# Side chain changes in a minibinder against bacterial acyloxyacyl hydrolase

The surface that this binder covered on bacterial acyloxyacyl hydrolase was broad and mostly nonpolar. It took in a helix near the target's N-terminus, a face of β-strands rich in aliphatic and aromatic side chains, and several neighbouring loops.

Target sequence: MNRARAYTVTLYLLTLATSALPVNPCNAENTAKIPMTLIAIGARYGTNAVTDKAGAFDRVDIFWSWRSPFAWEFTPGWDIGARMNASVGALHGQGETGAVGTLVPTLAIGDTGNGFSFEAGVGAALFSKWQYGTTDDFGGPLQFILDLGVNYRVFEHFGLGYRLQHWSDGGIHGVDNRGVEMHMLEFSYRF

Starting minibinder, 93 residues: SKEEDQIAAALYFLGIFDLVMLVLLAIDVIDGEPDEIDEKDFEKFLKKYDKIFNLFKKQIEKKIPNKELTKQMKKMQKSAKKLMREMVDALKQ

Predicted complex (target, then binder):
């Protein structure tokens, strides 16, 4: 993707995100607290080595997942709802380690009553370190996330999941910065 | 209030849906040549977007009968489609 296309996509995503999220400062007086229920706490391990062996990165995170009370049951036993997912953890690569925090709103199918759920969403990561070694430069501290996830409730309070996150700065720190596709295995306590 | 919280949750849900749909559109445009997306393909995408948005809007209206929420959802839908058109036009150059 060239610089102009990256900037164009980033601009429109930022415009839509600022109008869609409840933290928009222009809408603060009219934004009621979104009632969010914590539904999971967990840990996850991720690696990009499945798709990019030349610049392998690993991550270990603690994550939290909340759901909004609005859910639409479109068939018995299946619904769609909204979540907010947050994580903090470590990113390791090129012999160096940095901290990464993420915040990812998602839509989830199977949100409230199914043992299985599928998520899709977009969000952001904040890096403490974005230059790793001499060859891997994410460009800056802010990265955008495209997120896909599946989770299965193996026991009443235990979930096992897989998550794919694509990280990209969308050109806001320049072009030709490294993106990453993280494949993650998740383990969660489910309330 | 409880109604205000439910309105915020509904708008949050639709906002995430709009973001996901814009990303899906961006992926389709980026994967093709800059001038490959034609108006028929874009119109088909918008029809799918409208169909799903309207399904969600109707379910929200059933649970939260509120005229201001209906007005906000219509504005949200229009604004999202405008942004999608503008993005596609900008990517075509």
């Amino acid at each position: 993707m060239n610089r102009a296309r990256a900037y164009t996509v980033t601009l429109y995503l930022l415009t839509l995100a600022t109008s869609a999220l409840p933290v928009n400062p222009c809408n603060a007086e009219n934004t009621a607290k979104i009632p969010m229920t914590l539904i999971a706490i967990g840990a996850r391990y991720g690696t990009n080595a499945v798709t990019d062996k030349a610049g392998a990165f690993d991550r270990v995170d603690i994550f939290w997942s909340w759901r909004s009370p609005f859910a639409w049951e479109f068939t018995p036993g299946w619904d769609i709802g909204a979540r907010m997912n947050a994580s903090v953890g470590a990113l390791h690569g090129q012999g160096e380690t940095g901290a990464v925090g993420t915040l990812v709103p998602t839509l989830a199918i199977g949100d409230t009553g199914n043992g299985f759920s599928f998520e899709a969403g977009v969000g952001a990561a904040l890096f403490s370190k974005w230059q790793y070694g001499t060859t891997d430069d994410f460009g800056g501290p802010l990265q955008f996330i495209l997120d896909l996830g599946v989770n299965y409730r193996v026991f009443e309070h235990f979930g096992l999941g897989y998550r794919l996150q694509h990280w990209s700065d969308g050109g806001i720190h320049g072009v030709d910065n490294r993106g990453v596709e993280m494949h993650m295995l998740e383990f969660s306590y489910r309330f | 209030s409880k109604e205000e919280d439910q309105i915020a949750a509904a708008l949050y849900f639709l906002g995430i849906f709009d973001l996901v749909m814009l990303v899906l559109l961006a992926i389709d445009v980026i994967d093709g040549e800059p001038d490959e997306i034609d108006e028929k393909d874009f119109e088909k995408f918008l029809k799918k977007y409208d169909k799903i948005f309207n399904l969600f809007k109707k379910q929200i209206e059933k649970k939260i009968p509120n005229k201001e929420l209906t007005k906000q959802m219509k504005k949200m839908q229009k604004s999202a489609k405008k942004l999608m058109r503008e993005m596609v036009d900008a990517l075509k150059q």

The binder's first helix supplied most of the interface, touching both the target's strands and its N-terminal helix. Helix 2 lay against target F70 and W72, while helix 3 followed the target helix from R5 to L16.

Every structure here, and every gain, loss or lack of effect, was estimated by computation and not measured. Each variant was made from the best design so far, the incumbent, and compared with it. All mutations were in the binder.

## Variant 1: F13L

Binder F13, on helix 1, rested against target F70, I80, G81, A82 and L107. Replacing it with leucine was predicted to weaken binding, so the starting design remained the incumbent.

The variant could not be placed reliably on the target, leaving its contacts unknown. Leucine is hydrophobic too, but it probably could not cover this patch as fully as a broad aromatic ring.

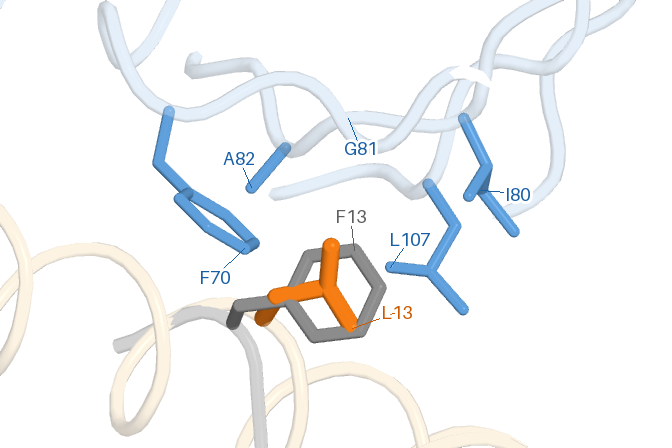
The F13L mutation, with the old side chain in gray, the new one in orange, and target F70, I80, G81, A82 and L107 in blue. Here and below, any dashes link polar atoms that lie close in one sampled model; the discussion ignores those that don't recur across predictions.

## Variant 2: L91R

Near the end of helix 3, binder L91 touched target R5, T8 and V9. Arginine here left predicted binding about the same and was not kept.

The new side chain only grazed target R5. Binder D18 and L19 also lost contact with target L16, as did binder L22 with target Y12. These losses do not explain the neutral result, although arginine's long aliphatic stem may have partly stood in for leucine.

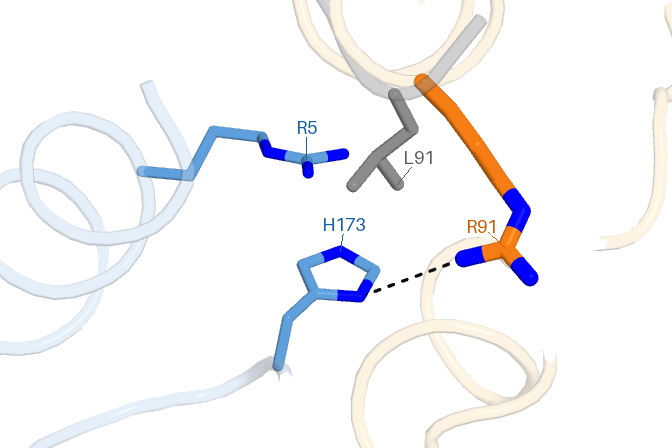
L91R near target R5 and H173, with the old binder superimposed on the new pose.

## Variant 3: G32K

Binder G32 sat in the loop after helix 1, just brushing target R5. With lysine in its place the design was predicted to bind better, and it became the incumbent.

K32 formed a backbone hydrogen bond to target R5, and binder I30 and L91 gained such bonds too, while binder L22 lost contact with target Y12. Replacing flexible glycine may have steadied the loop in a shape that suited the target arginine.

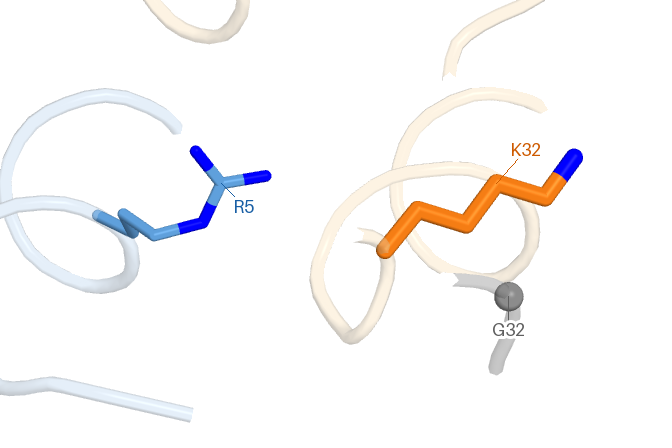
G32K beside target R5.

## Variant 4: D5Y

Binder D5, early in helix 1, lay against P35 in a target loop. Tyrosine at this position was predicted to diminish binding sharply, and the aspartate stayed.

No dependable model of the complex emerged. The ring may have been too bulky for the space beside the loop. Aspartate also tends to stabilize the beginning of a helix, a benefit that tyrosine would not offer.

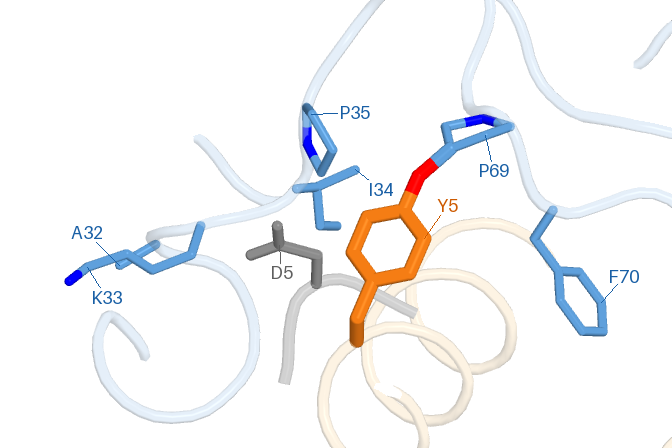
D5Y with target A32, K33, I34, P35, P69 and F70.

## Variant 5: D18N

On helix 1, binder D18 contacted target L16. Asparagine, similar in size but uncharged, proved inferior by the score and was dropped.

N18 still touched target L16. Elsewhere, binder A9 gained contact with target F70, while binder Y12 lost target P105 and binder K63 lost target F70. The local contact does not explain the decline, though the charge may have helped position the binder's helices.

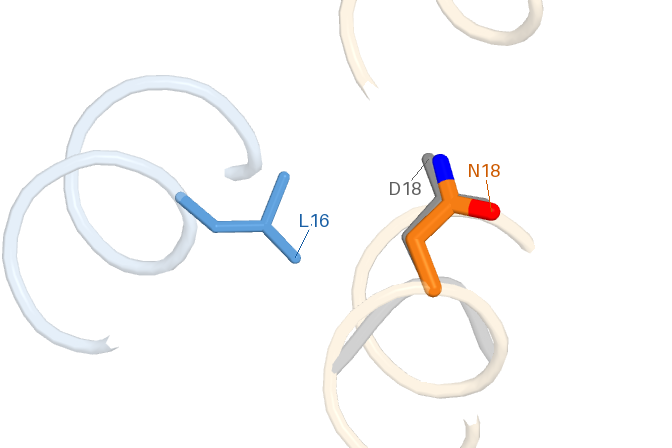
D18N next to target L16.

## Variant 6: Y12E

Binder Y12, on helix 1, nestled among target P22, I34, A82, R83, M84 and P105 and hydrogen bonded to the backbone of R83. The glutamate variant was predicted to bind far worse, so the incumbent stood.

Its position on the target was too uncertain to interpret. The likely cost was removing a large ring while bringing a charge into mostly nonpolar surroundings, where a carboxylate gets little in return for shedding water.

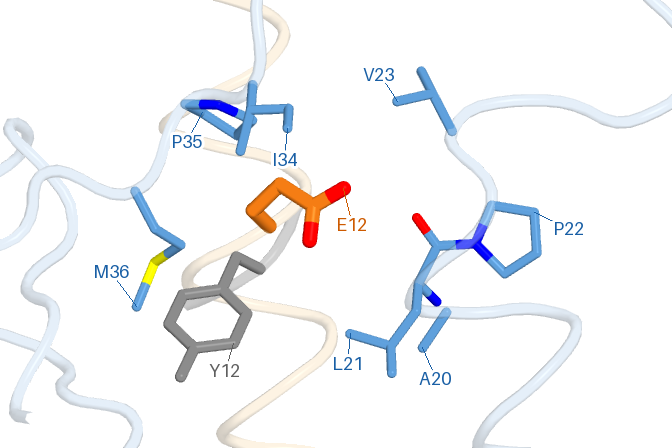
Y12E with target A20, L21, P22, V23, I34, P35 and M36.

## Variant 7: Y12F and I16V

This pair removed the hydroxyl from binder Y12, the residue bonded to the target R83 backbone, and shortened binder I16, which lay across target strand residues P105, T106 and L107. Together the mutations were predicted to weaken binding, and neither was retained.

F12 kept target A82 and M84 and reached M36, but lost the hydrogen bond and its other partners. V16 retained the isoleucine's neighbours, while binder L19 lost target A17 and binder V23 lost target L146. The missing hydroxyl is a plausible cause, but its effect cannot be separated from that of the smaller valine.

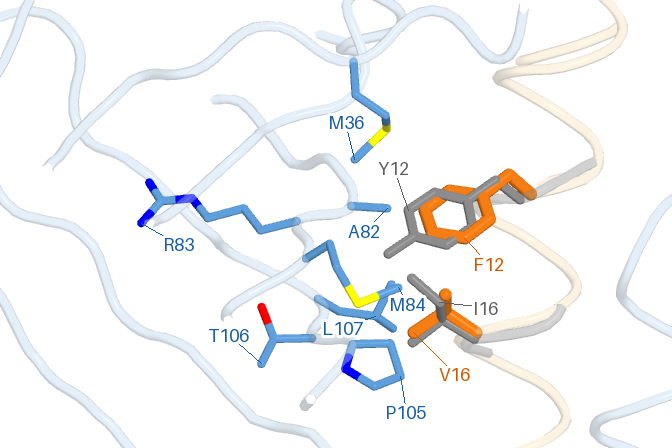
Y12F and I16V against target M36, A82, R83, M84, P105, T106 and L107.

## Variant 8: L91S

In the incumbent, binder L91 touched target R5 and T8 and made a backbone hydrogen bond to R5. By the score, serine was far inferior, and leucine remained.

The modelling gave no trustworthy arrangement of the two chains. Since arginine had been tolerated in the starting design, this end of helix 3 may need a side chain with some aliphatic length, which serine lacks.

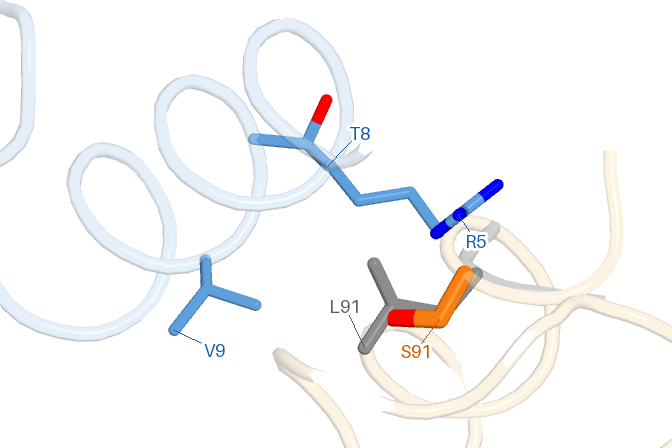
L91S beside target R5, T8 and V9.

## Variant 9: V20I

Binder V20, on helix 1, only just reached target strand residues A120, G121 and V122. Lengthening it to isoleucine was predicted to boost binding greatly, and V20I joined G32K in the incumbent.

I20 settled against target L107 and A120, and binder L22 regained contact with target Y12. The extra carbon probably filled a gap over the target's small alanine and glycine while keeping the patch nonpolar.

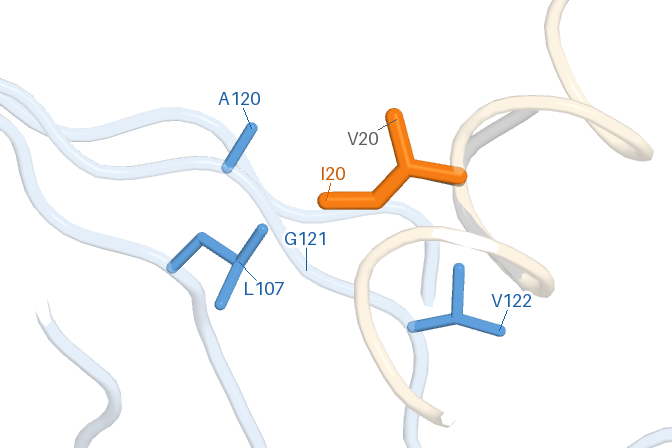
V20I with target L107, A120, G121 and V122.

## Variant 10: L22Y

From helix 1, binder L22 faced Y12, L13 and L16 on the target helix. Tyrosine here was predicted to strengthen binding and was carried forward.

Y22 kept those neighbours, added target V9, and hydrogen bonded to the backbone of target V9 and L13. Binder A10 gained target F70 and binder F13 gained target W72, although binder V23, A26 and L55 lost target L13, V9 and W72, respectively. Tyrosine probably suited the site because its ring could cover nonpolar side chains while its hydroxyl reached the main chain.

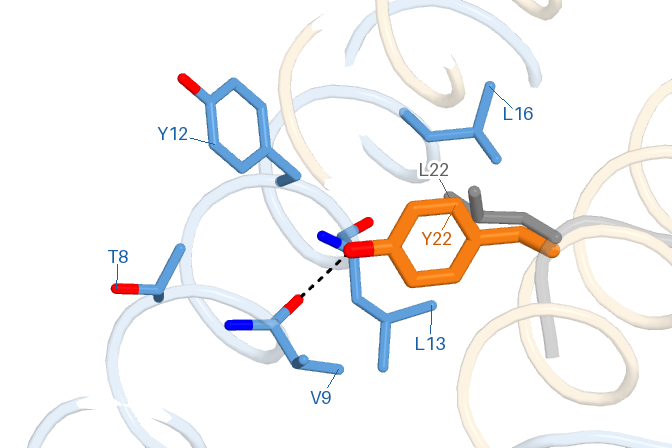
L22Y alongside target T8, V9, Y12, L13 and L16.

## Variant 11: F13L

Leucine was now tested in a design where binder F13 touched target W72 as well as F70, I80, G81, A82 and L107. The variant was predicted to bind worse, and phenylalanine stayed.

This time the contacts could be read. Binder L13 held target F70, G81 and L107 but lost W72, I80 and A82. Binder L91 also gained target V9, and binder L19 lost target V122. The smaller footprint supported the idea that spanning this patch takes a ring.

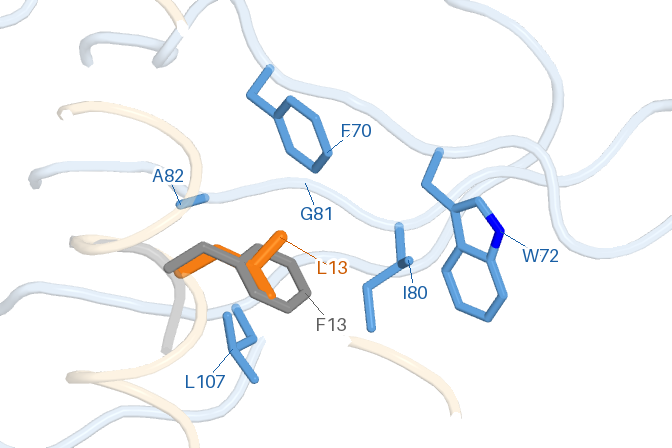
F13L among target F70, W72, I80, G81, A82 and L107.

## Variant 12: I30S and K63L

Binder I30, at the end of helix 1, contacted target M1, R5 and V9, with a backbone hydrogen bond to R5. Binder K63, on helix 2, lay against target F70 and W72 and bonded to the backbone of A71. Changing them to serine and leucine, respectively, made little difference to predicted binding, and the pair was not adopted.

S30 kept only target M1, and L63 only target F70. The lost interactions may have been worth little, or one mutation may have offset the other.

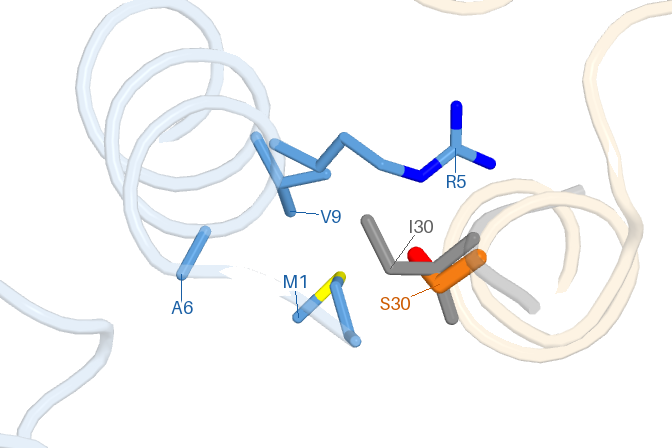
I30S near target M1, R5, A6 and V9.

## Variant 13: K63F

Here binder K63, with its contacts to target F70, A71 and W72, was changed alone. Phenylalanine was predicted to diminish binding, so lysine was retained.

F63 touched only target W72. Binder Q59 gained a hydrogen bond to that tryptophan, but binder F13 lost contact with it, and binder L19 lost target V122. A rigid ring may fit beside the target's aromatics less easily than the aliphatic chain of lysine or leucine.

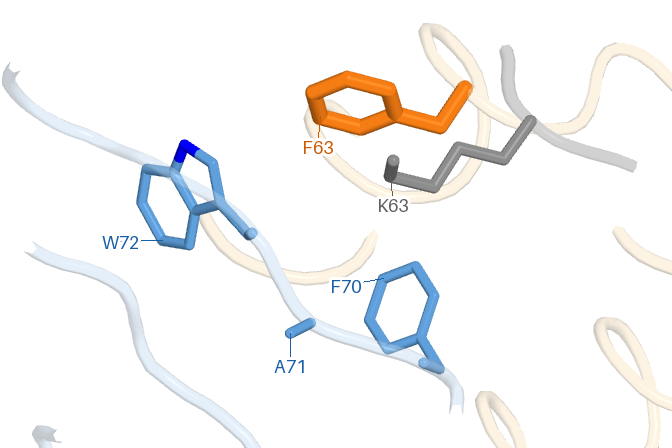
K63F with target F70, A71 and W72.

## Variant 14: K32Q

Binder loop residue K32 engaged target R5 through a backbone hydrogen bond. Glutamine was roughly equivalent by the score, leaving the incumbent in place.

Q32 made the same bond. This suggested that the earlier gain at this position owed more to backbone conformation than to lysine's positive charge.

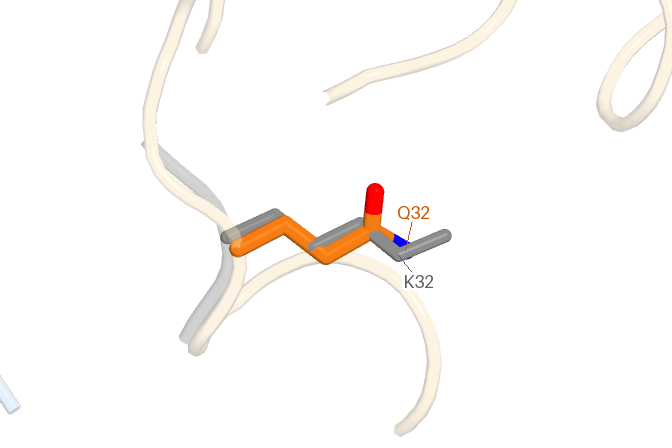
K32Q, with no target residue near enough to be drawn.

## Variant 15: A9G and V23A

Both mutations trimmed helix 1, where binder A9 lightly touched target I34, S68 and F70, and binder V23 rested on target V122 and L146. The double mutant was superior by the score and became the incumbent.

G9 skimmed target S68, P69 and F70, and A23 kept only faint contact with target V122 and L146. However, binder Q6 gained a hydrogen bond to the target P69 backbone, binder Y12 reached target S68, and binder I27 reached target L146. Binder Y12, F13 and L19 lost target M84, F70 and V122, respectively. The smaller residues may have let the helix settle differently, though neither mutation can be credited alone.

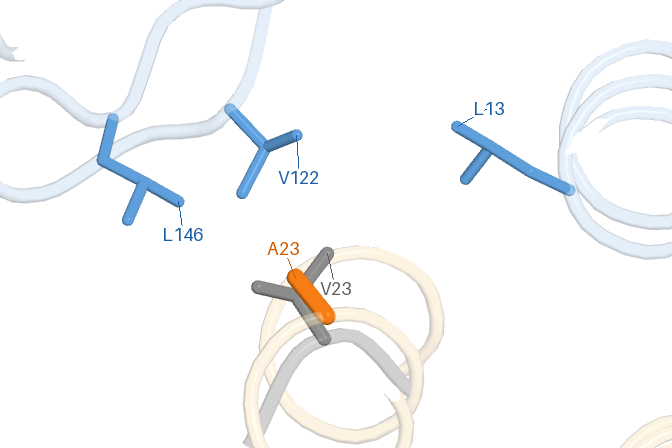
V23A beside target L13, V122 and L146.

## Variant 16: L83R

Binder L83, on helix 3, met target Y12, T15 and L16. Predicted binding hardly changed with arginine, and the mutation was not kept.

Binder R83 retained only target L16, and binder Y22 lost its packing against target V9. The contacts do not account for this tolerance, though arginine can lay its stem on a nonpolar surface while leaving its charge in water.

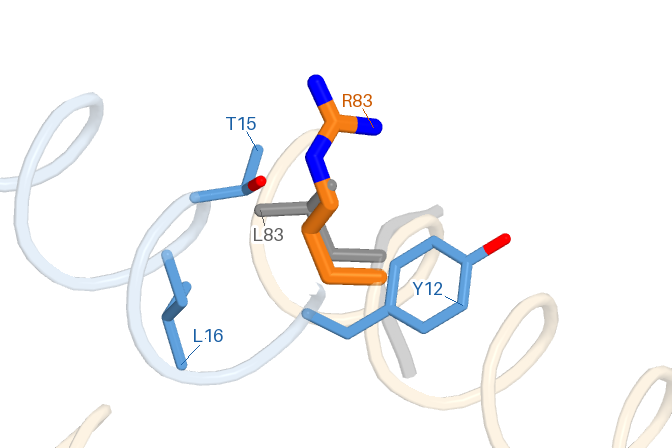
L83R against target Y12, T15 and L16.

## Variant 17: E4D

At the start of helix 1, binder E4 made glancing contact with target N27 and N30. The aspartate variant was predicted to bind about equally well, so glutamate stayed.

D4 had no persistent contact with the target. The charge was preserved, and the marginal contacts had probably contributed little.

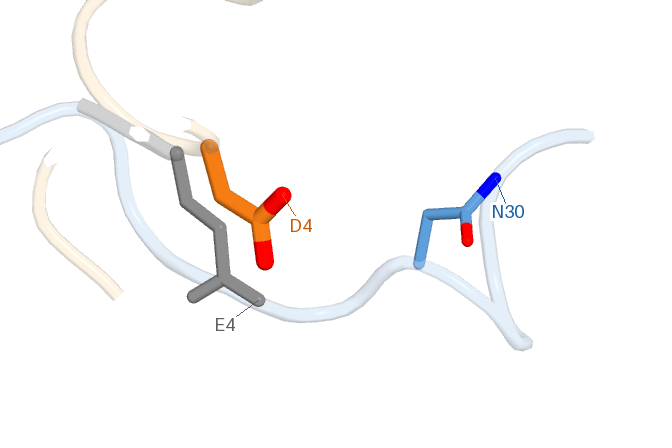
E4D near target N30.

## The overall best design

The best design was variant 15, which carried A9G, V20I, L22Y, V23A and G32K. It was predicted to bind far better than the start, and its interface was modelled with confidence.

Final sequence: SKEEDQIAGALYFLGIFDLIMYALLAIDVIDKEPDEIDEKDFEKFLKKYDKIFNLFKKQIEKKIPNKELTKQMKKMQKSAKKLMREMVDALKQ

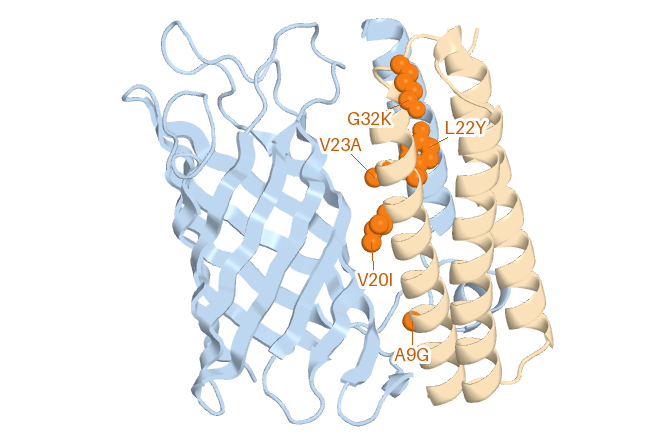
The whole final complex, with the target in pale blue, the binder in pale orange, and side chains that differ from the start as orange spheres.

## What this target wants from a binder

The predictions favored a closely fitted, largely nonpolar first helix. Toward the target's strands, that meant tyrosine at binder position 12 to combine packing with a bond to the target R83 backbone, phenylalanine at 13, and isoleucine at 20 to reach target L107. Isoleucine also held position 16, though it was never tested alone. Toward the target helix, the predictions preferred tyrosine at 22 and aspartate over asparagine at 18. Small residues at 9 and 23 were favored as a pair.

Around target R5, the models favored lysine or glutamine over glycine at binder position 32, and a side chain with aliphatic length at 91. Binder positions 4 and 83 tolerated the changes tried, as did 30 and 63 when changed together. By these predictions, the things to avoid were a bulky ring at 5 or 63, a negative charge at 12, leucine at 13, trimming 12 and 16 together, and a short polar residue at 91.